Interviewer: The target is the RNase III domain of Acinetobacter baumannii ribonuclease 3: DPRLLSRIGYQFKQPELLQLALTHRSVSHKYNYERLEFLGDSLLGMIIANYLYHAYPHENEGRLTRMRATLVRQEALGKIATDLQLSRCLILSTGELKSGGHHRESILADTVEAIIGAIYLDSS

The starting design is an 89-residue minibinder: MDDEDEVSRILIFTIMGAIGAMGLRRSDEAQLESRLKRLDRLEKKAKKLLESDSVSEDSKKLVKVVLKEVISLKEKIRRLKKEKEEKKR

The predicted pose of the binder on its target:
Amino acid sequence: DPRLLSRIGYQFKQPELLQLALTHRSVSHKYNYERLEFLGDSLLGMIIANYLYHAYPHENEGRLTRMRATLVRQEALGKIATDLQLSRCLILSTGELKSGGHHRESILADTVEAIIGAIYLDSS
Amino acid sequence: MDDEDEVSRILIFTIMGAIGAMGLRRSDEAQLESRLKRLDRLEKKAKKLLESDSVSEDSKKLVKVVLKEVISLKEKIRRLKKEKEEKKR
Repeated sequence: DPRLLSRIGYQFKQPELLQLALTHRSVSHKYNYERLEFLGDSLLGMIIANYLYHAYPHENEGRLTRMRATLVRQEALGKIATDLQLSRCLILSTGELKSGGHHRESILADTVEAIIGAIYLDSS
Repeated sequence: MDDEDEVSRILIFTIMGAIGAMGLRRSDEAQLESRLKRLDRLEKKAKKLLESDSVSEDSKKLVKVVLKEVISLKEKIRRLKKEKEEKKR
């Protein structure tokens, strides 16, 4: 979907990475977004920690940790998924789709992290 | 949507832009221009949030860091465009 690429703001050179990031395990237990999500979660956390470190030089580690947790909370990432209109882009099994999986906040949030992981692999 | 939600949005989209910038040298002119347009929008949103009464002073500290990153990314893209133009001579 070319509109998705515009909303993400990144043009993939390897479109299969984006397709993988959009694929839920209900479609394939081997080829799904979970490993990309793992990578994206780490990248997001590291970069947010860096921004928090510089924005709040007088806050202790405990406060920085709580701030980071809030910024990467499932609810926050779900709002990003809405901005990206990911529910229409997800690749789900028929059964998962019928059960409303394309609106499930956990799946949508996971997909945002997977897209971040995909951008990293494609750009590096 | 409220202004604190917008802080989270500019943060995440800026991070996506920063990660995507690792491969900028392979980008064609249209891709570089598209990235600049996105970054322009993020910059404008960040500046608007810094002027907002509904964004906490604590959140504004984070917005300033995000804005600095957006400006840095824009400058990186501009330098690359200038380098590519000079190679055509």

How does it sit?

Designer: Every structure and outcome here comes from computational prediction, not measurement. The binder's first helix lays Leu11, Ile12, Phe13, Ile15, Met16 and Ile19 against a hydrophobic target surface that includes Leu44, Ile47, Tyr51, Ile80 and Ile119. Its Asp5 and Arg9 form salt bridges with target Lys79 and Asp83. The second helix meets the target's N-terminal stretch, and the third covers target Tyr51 and Tyr56. Each trial mutates the parent, the best binder so far, which only an improvement replaces.

Interviewer: Take isoleucine in place of Phe13, glutamine in place of both Gly23 and Glu69, and tryptophan in place of Ser59. Might this variant bind more poorly?

Designer: Yes, much poorer binding is expected. Gln23 and Trp59 find new partners, but Ile13 gives up the ring's packing on target Ile80, Asp83 and Leu84. Gly23's backbone hydrogen bond to target Ser123 also goes, perhaps because a side chain prevents that close approach.

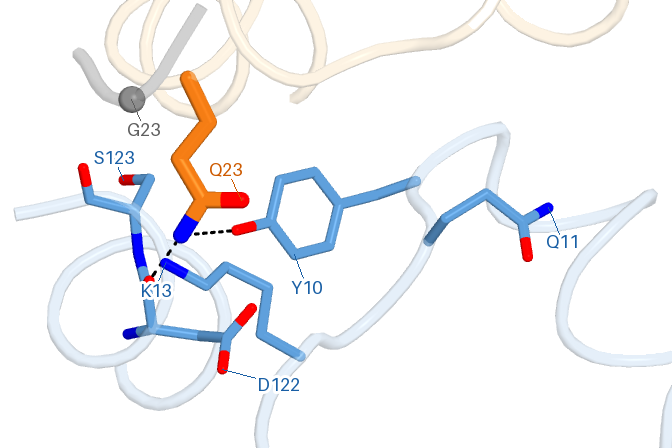
Glutamine in place of Gly23 near target Tyr10 and Ser123, with old side chains gray, new ones orange and target residues blue. These views use one predicted model apiece and draw its polar contacts as dashes; the text follows the consensus of the predictions, so the two can differ.

Interviewer: How do glutamine in place of Arg9 and isoleucine in place of Leu62 affect the favourability of binding?

Designer: It goes down in the prediction. Neutral Gln9 loses the salt bridge to target Asp83, while Ile62, branching nearer the backbone, no longer reaches target Tyr51 or Leu71. Either could matter.

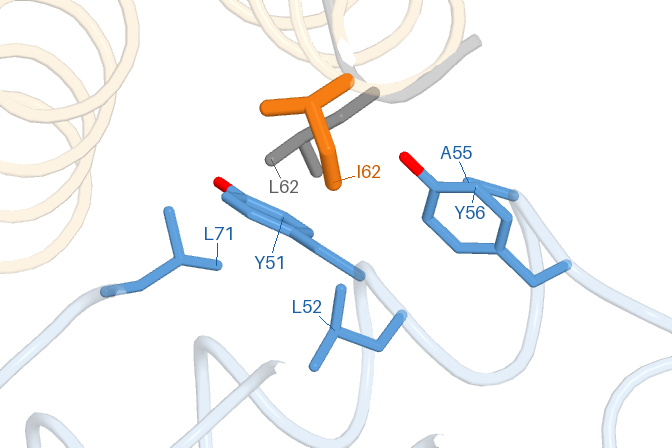
Isoleucine in place of Leu62, with target Tyr51, Leu52, Tyr56 and Leu71.

Interviewer: With glutamate in place of Asp5, isoleucine in place of Thr14, phenylalanine in place of Met16 and proline in place of Val66, is binding tighter?

Designer: No, it is predicted to be far weaker, and the binder cannot be placed reliably. Proline may disrupt the third helix, or a rigid ring may fit badly where Met16 meets target Ile116 and Ile119.

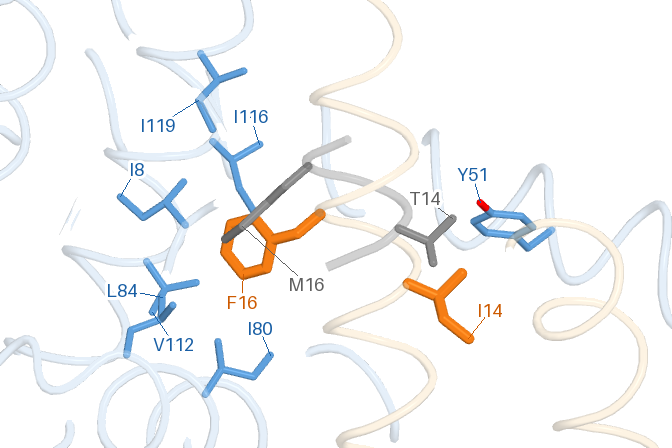
Phenylalanine in place of Met16 and isoleucine in place of Thr14, with target Tyr51, Ile116 and Ile119.

Interviewer: Would phenylalanine in place of Leu11, tyrosine in place of Ile15, leucine in place of Ala18 and glycine in place of Ile19 hurt the grip?

Designer: Yes, it should weaken greatly. Phe11 loses target Leu71, Tyr15 keeps only target Ile47, and Gly19 has no side chain to cover target Ile119 and Tyr120. The hydrophobic centre appears to loosen throughout.

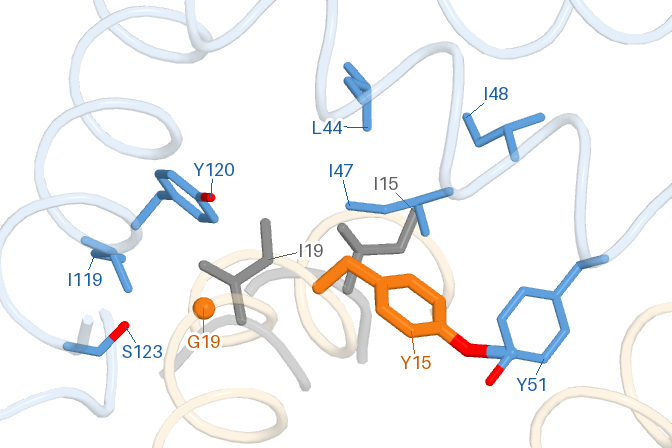
Tyrosine in place of Ile15 and glycine in place of Ile19, with target Ile47, Tyr51 and Ile119.

Interviewer: Is binding lost with valine in place of Ile15, leucine in place of Ile19, serine in place of Arg26 and lysine in place of Arg38?

Designer: No, it's predicted to be preserved, and the parent stays. Val15 and Leu19 touch fewer residues but remain aliphatic partners for target Ile47. Ser26 hydrogen-bonds to target Lys13, removing a like-charge pairing, which may compensate.

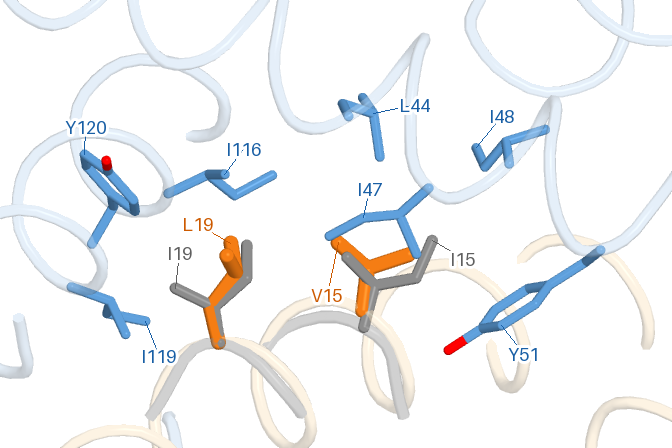
Leucine in place of Ile19 and valine in place of Ile15, with target Leu44, Ile47 and Tyr120.

Interviewer: Might glutamate in place of Arg9 and proline in place of Ile19 give poorer binding?

Designer: Yes, far poorer binding is expected. Glu9 sets a negative charge beside target Asp83. Pro19 loses target Ile47, Tyr120 and the hydrogen bond to Ser123, and probably distorts the main binding helix.

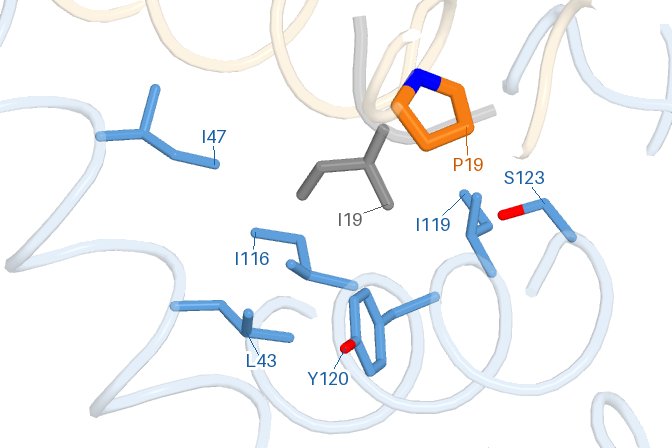
Proline in place of Ile19, with target Ile47, Ile119, Tyr120 and Ser123.

Interviewer: How does favourability respond to glycine in place of Met1, leucine in place of Ile12, valine in place of Gln31 and tryptophan in place of Leu62?

Designer: The modelled favourability drops sharply. The mutated sites hardly explain it: Trp62 keeps leucine's partners, and Leu12 adds target Leu77. Elsewhere, Gly23 loses its bond to target Ser123, so added bulk may shift the binder.

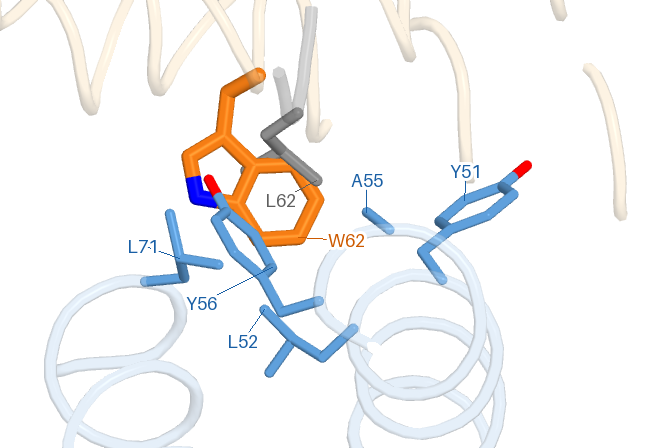
Tryptophan in place of Leu62, with target Tyr51, Leu52, Tyr56 and Leu71.

Interviewer: With leucine in place of Ser8 and histidine in place of Arg38, does the variant bind more tightly than the parent?

Designer: Yes, it's predicted to, and it becomes the parent. Ser8 only grazed the target, whereas Leu8 settles against target Ala76, Lys79 and Ile80, plausibly burying more nonpolar surface. His38 trades hydrogen bonds to the backbone of target Ser6 and Arg7 for contact with Gly9. Their contributions can't be separated.

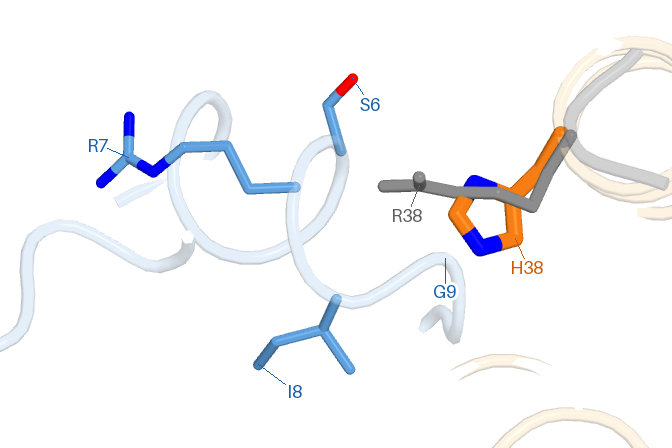
Histidine in place of Arg38, with target Ser6, Arg7 and Gly9.

Interviewer: Would lysine in place of Arg9, tryptophan in place of Phe13, asparagine in place of Gly23 and leucine in place of Arg26 hurt the grip?

Designer: Yes, a large weakening is predicted. Lys9 keeps the salt bridge and Trp13 gains contacts, but positions 23 and 26 both lose their hydrogen bonds to target Ser123. That end of the helix may lift away.

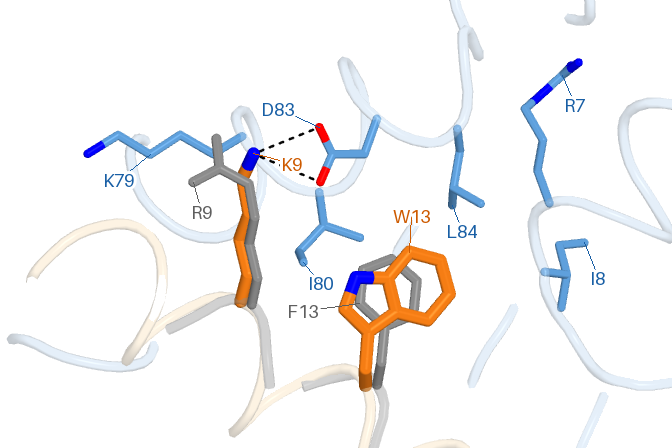
Tryptophan in place of Phe13 and lysine in place of Arg9, with target Ile80, Asp83 and Leu84.

Interviewer: Is binding lost with phenylalanine in place of Ile15, glutamate in place of Arg26, lysine in place of Arg35 and isoleucine in place of Leu62?

Designer: Yes, computed binding declines steeply. Phe15 leaves target Leu44, Ile48 and Tyr51, suggesting that a ring doesn't fit there. Ile62 also loses target Tyr51, and Glu26 has no stable partner.

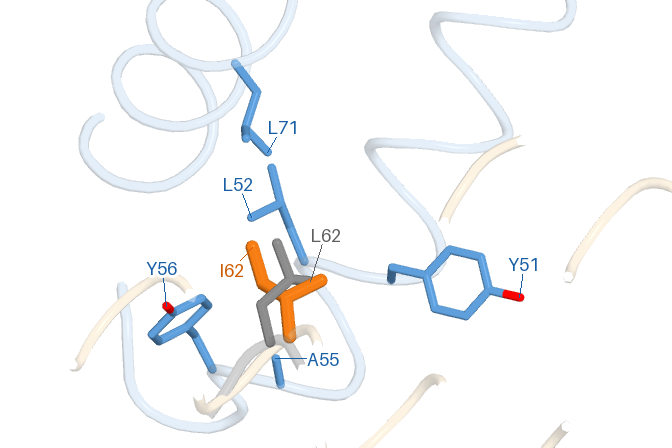
Isoleucine in place of Leu62, with target Tyr51, Leu52 and Tyr56.

Interviewer: Might phenylalanine in place of Leu11 and valine in place of Ile15 give poorer binding?

Designer: Yes, much poorer binding is expected. Phe11 keeps leucine's partners, but Val15 loses target Leu44 and Ile48, and binder Leu62 slips off target Tyr51 and Leu52. Valine was tolerated in an earlier combination, so crowding by Phe11 seems the likelier cause.

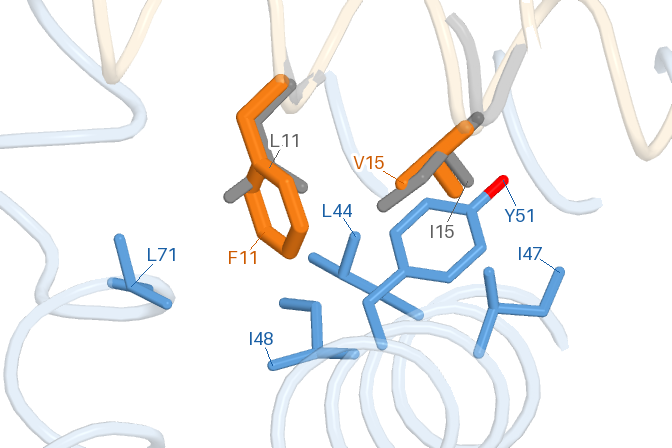
Valine in place of Ile15 and phenylalanine in place of Leu11, with target Ile48, Tyr51 and Leu71.

Interviewer: How do glutamate in place of Asp5 and leucine in place of Ile19 affect favourability?

Designer: It is essentially unaffected in the prediction, so neither is kept. Glu5 preserves the salt bridge to target Lys79. Leu19 gives up target Ile119 but holds Ile47 and Tyr120.

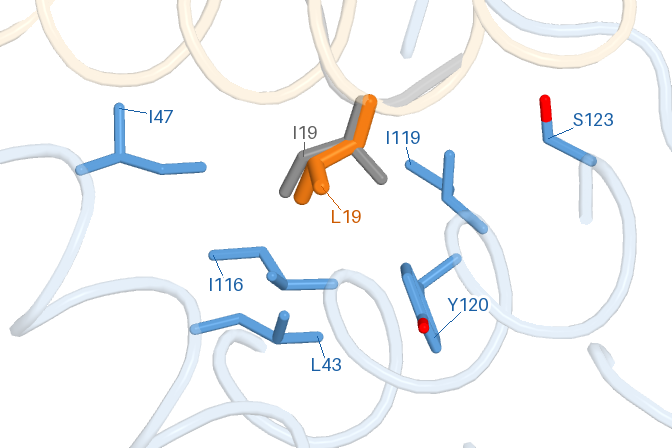
Leucine in place of Ile19, with target Ile47, Ile119 and Tyr120.

Interviewer: With methionine in place of Leu11 and tyrosine in place of Gly23, is binding tighter?

Designer: No, it should be far weaker. Met11 touches the same residues as leucine. Tyr23 rests on target Ser123 and Ser124 but loses the backbone hydrogen bond, as glutamine and asparagine did. That points to glycine's small size, though methionine could share the cost.

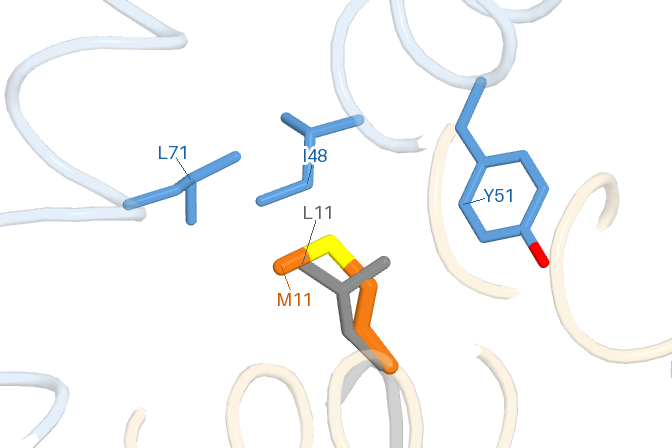
Methionine in place of Leu11, with target Ile48, Tyr51 and Leu71.

Interviewer: Would glutamate in place of Asp5 and phenylalanine in place of Leu62 hurt the grip?

Designer: Yes, it is predicted to weaken. Glu5 keeps its salt bridge and seemed harmless before, which implicates Phe62. Yet the ring adds target Ala55 and Leu71, so the contacts don't explain the decline.

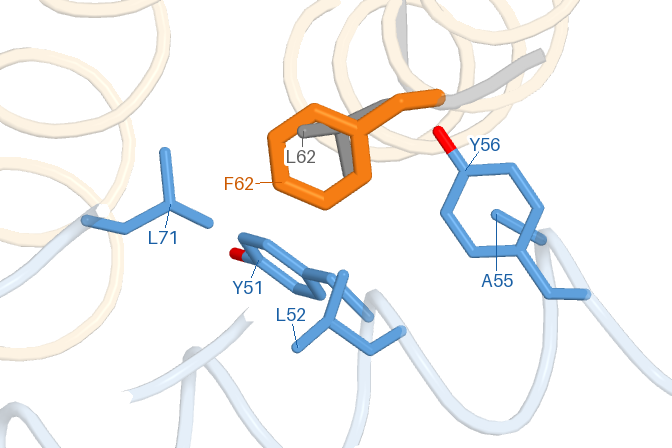
Phenylalanine in place of Leu62, with target Tyr51, Ala55, Tyr56 and Leu71.

Interviewer: Is binding lost with methionine in place of Ile12, leucine in place of Phe13, valine in place of Ile19 and arginine in place of Met22?

Designer: No, it's gained in the prediction, making this the parent. Flexible Met12 reaches target Leu44 and Leu77 as well as Ile80. Arg22 adds hydrogen bonds to target Ser123, Ser124 and the Tyr120 backbone, which methionine's side chain cannot donate. Leu13 moves from target Leu84 to Ile8, and Val19 keeps target Ile119 and Tyr120. No single mutation can be credited.

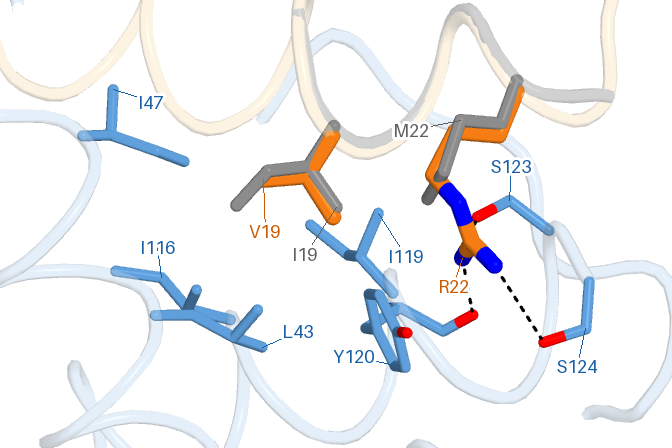
Valine in place of Ile19 and arginine in place of Met22, with target Tyr120, Ser123 and Ser124.

Interviewer: Might asparagine in place of Asp5 and tyrosine in place of Arg9 give poorer binding?

Designer: No, similar binding is expected, and the parent stays. Both salt bridges go, but Asn5 hydrogen-bonds to target Lys79 and Tyr9 lies against target Ile80, Asp83 and Leu84. Those charges appear replaceable.

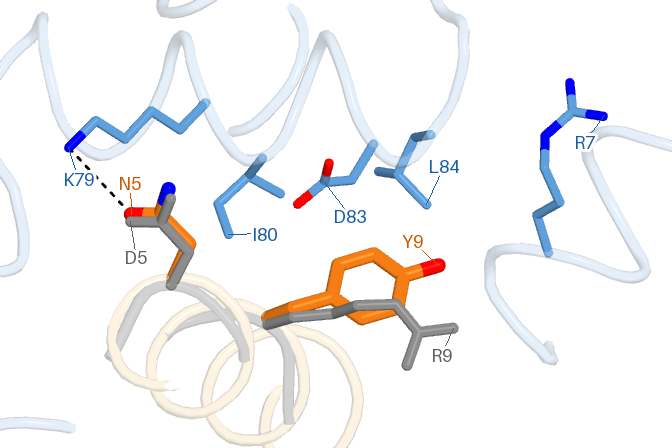
Tyrosine in place of Arg9 and asparagine in place of Asp5, with target Lys79, Asp83 and Leu84.

Interviewer: How do histidine in place of Gln31 and alanine in place of Arg35 affect favourability?

Designer: The computed favourability hardly moves. Both original residues only brushed the target. His31 now meets target Gln11 and Ala35 makes no lasting contact, so this edge probably contributes little.

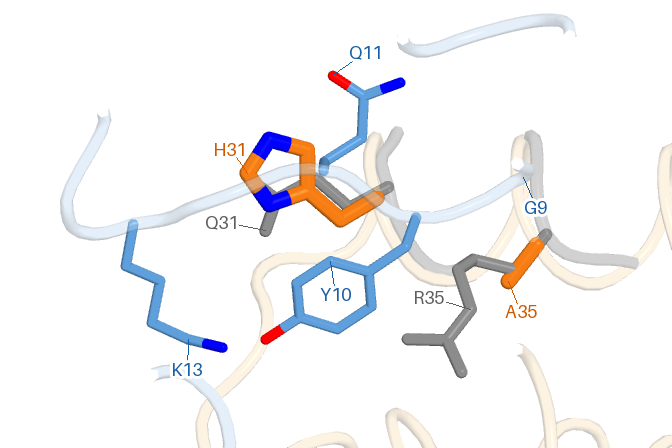
Histidine in place of Gln31 and alanine in place of Arg35, with target Tyr10 and Gln11.

Interviewer: With histidine in place of Arg26 and glycine in place of Asp58, is binding tighter?

Designer: No, it should be about as tight. His26 gives up hydrogen bonds to target Lys13, Ser123 and Ser124, apparently at little cost. Gly58 keeps the bond to target Tyr56, which needs only its backbone.

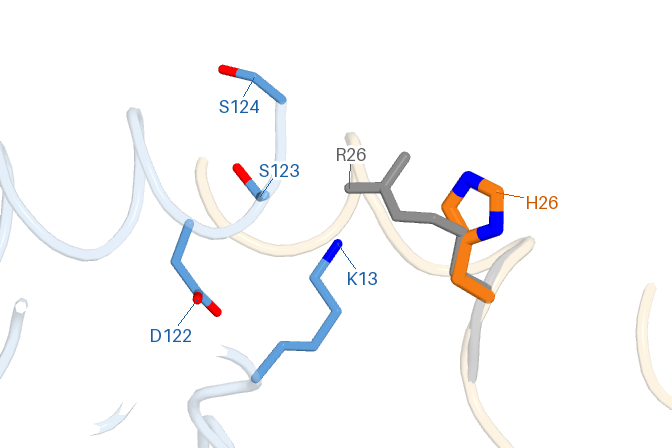
Histidine in place of Arg26, with target Lys13, Ser123 and Ser124.

Interviewer: Would arginine in place of Leu11, phenylalanine in place of Ile15, glutamate in place of Arg26 and alanine in place of Ser34 hurt the grip?

Designer: Yes, severe weakening is predicted, despite a salt bridge from Glu26 to target Lys13. Arg11 brings charge against target Tyr51 and Leu71, probably at a desolvation cost. Phe15 loses target Ile48 and Tyr51, and Ala34 cannot keep serine's hydrogen bond to target Gln11.

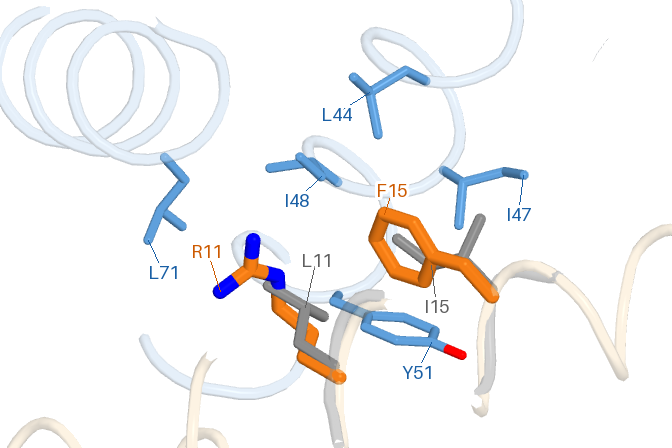
Phenylalanine in place of Ile15 and arginine in place of Leu11, with target Ile48, Tyr51 and Leu71.

Interviewer: Which design comes out best?

Designer: The one carrying Leu8, Met12, Leu13, Val19, Arg22 and His38. It is predicted to bind better than the start, with a confidently modelled interface: MDDEDEVLRILMLTIMGAVGARGLRRSDEAQLESRLKHLDRLEKKAKKLLESDSVSEDSKKLVKVVLKEVISLKEKIRRLKKEKEEKKR

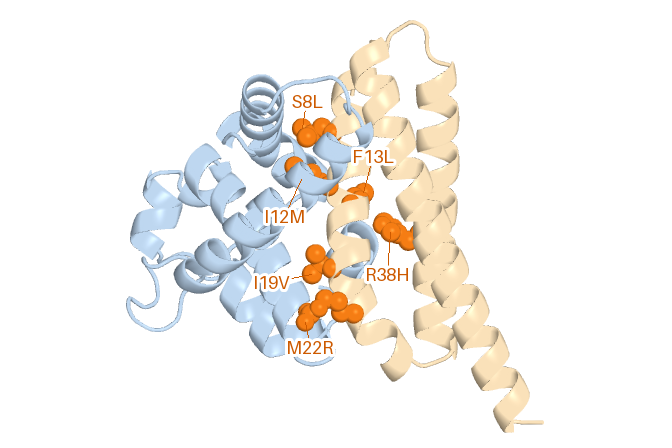
The final complex, with the target pale blue, the binder pale orange and side chains differing from the start as orange spheres.

Interviewer: What does this target want from a binder?

Designer: The predictions favour a helix with nonpolar, non-aromatic side chains along its centre: Leu8 and Met12 around target Ile80, Leu11 and Ile15 beside target Tyr51, Met16 on target Ile116 and Ile119, and valine, isoleucine or leucine at binder position 19. They also favour Arg22 and Gly23 hydrogen-bonding near target Ser123, and Leu62 against target Tyr56. Binder positions 5, 26, 31, 35 and 58 look more forgiving.

They disfavour replacing the binder's Leu11, Gly23 or Leu62, a ring at position 15, glycine at 19, proline within the helices, and negative charge facing target Asp83. Since the mutations came in groups, these preferences remain inferences.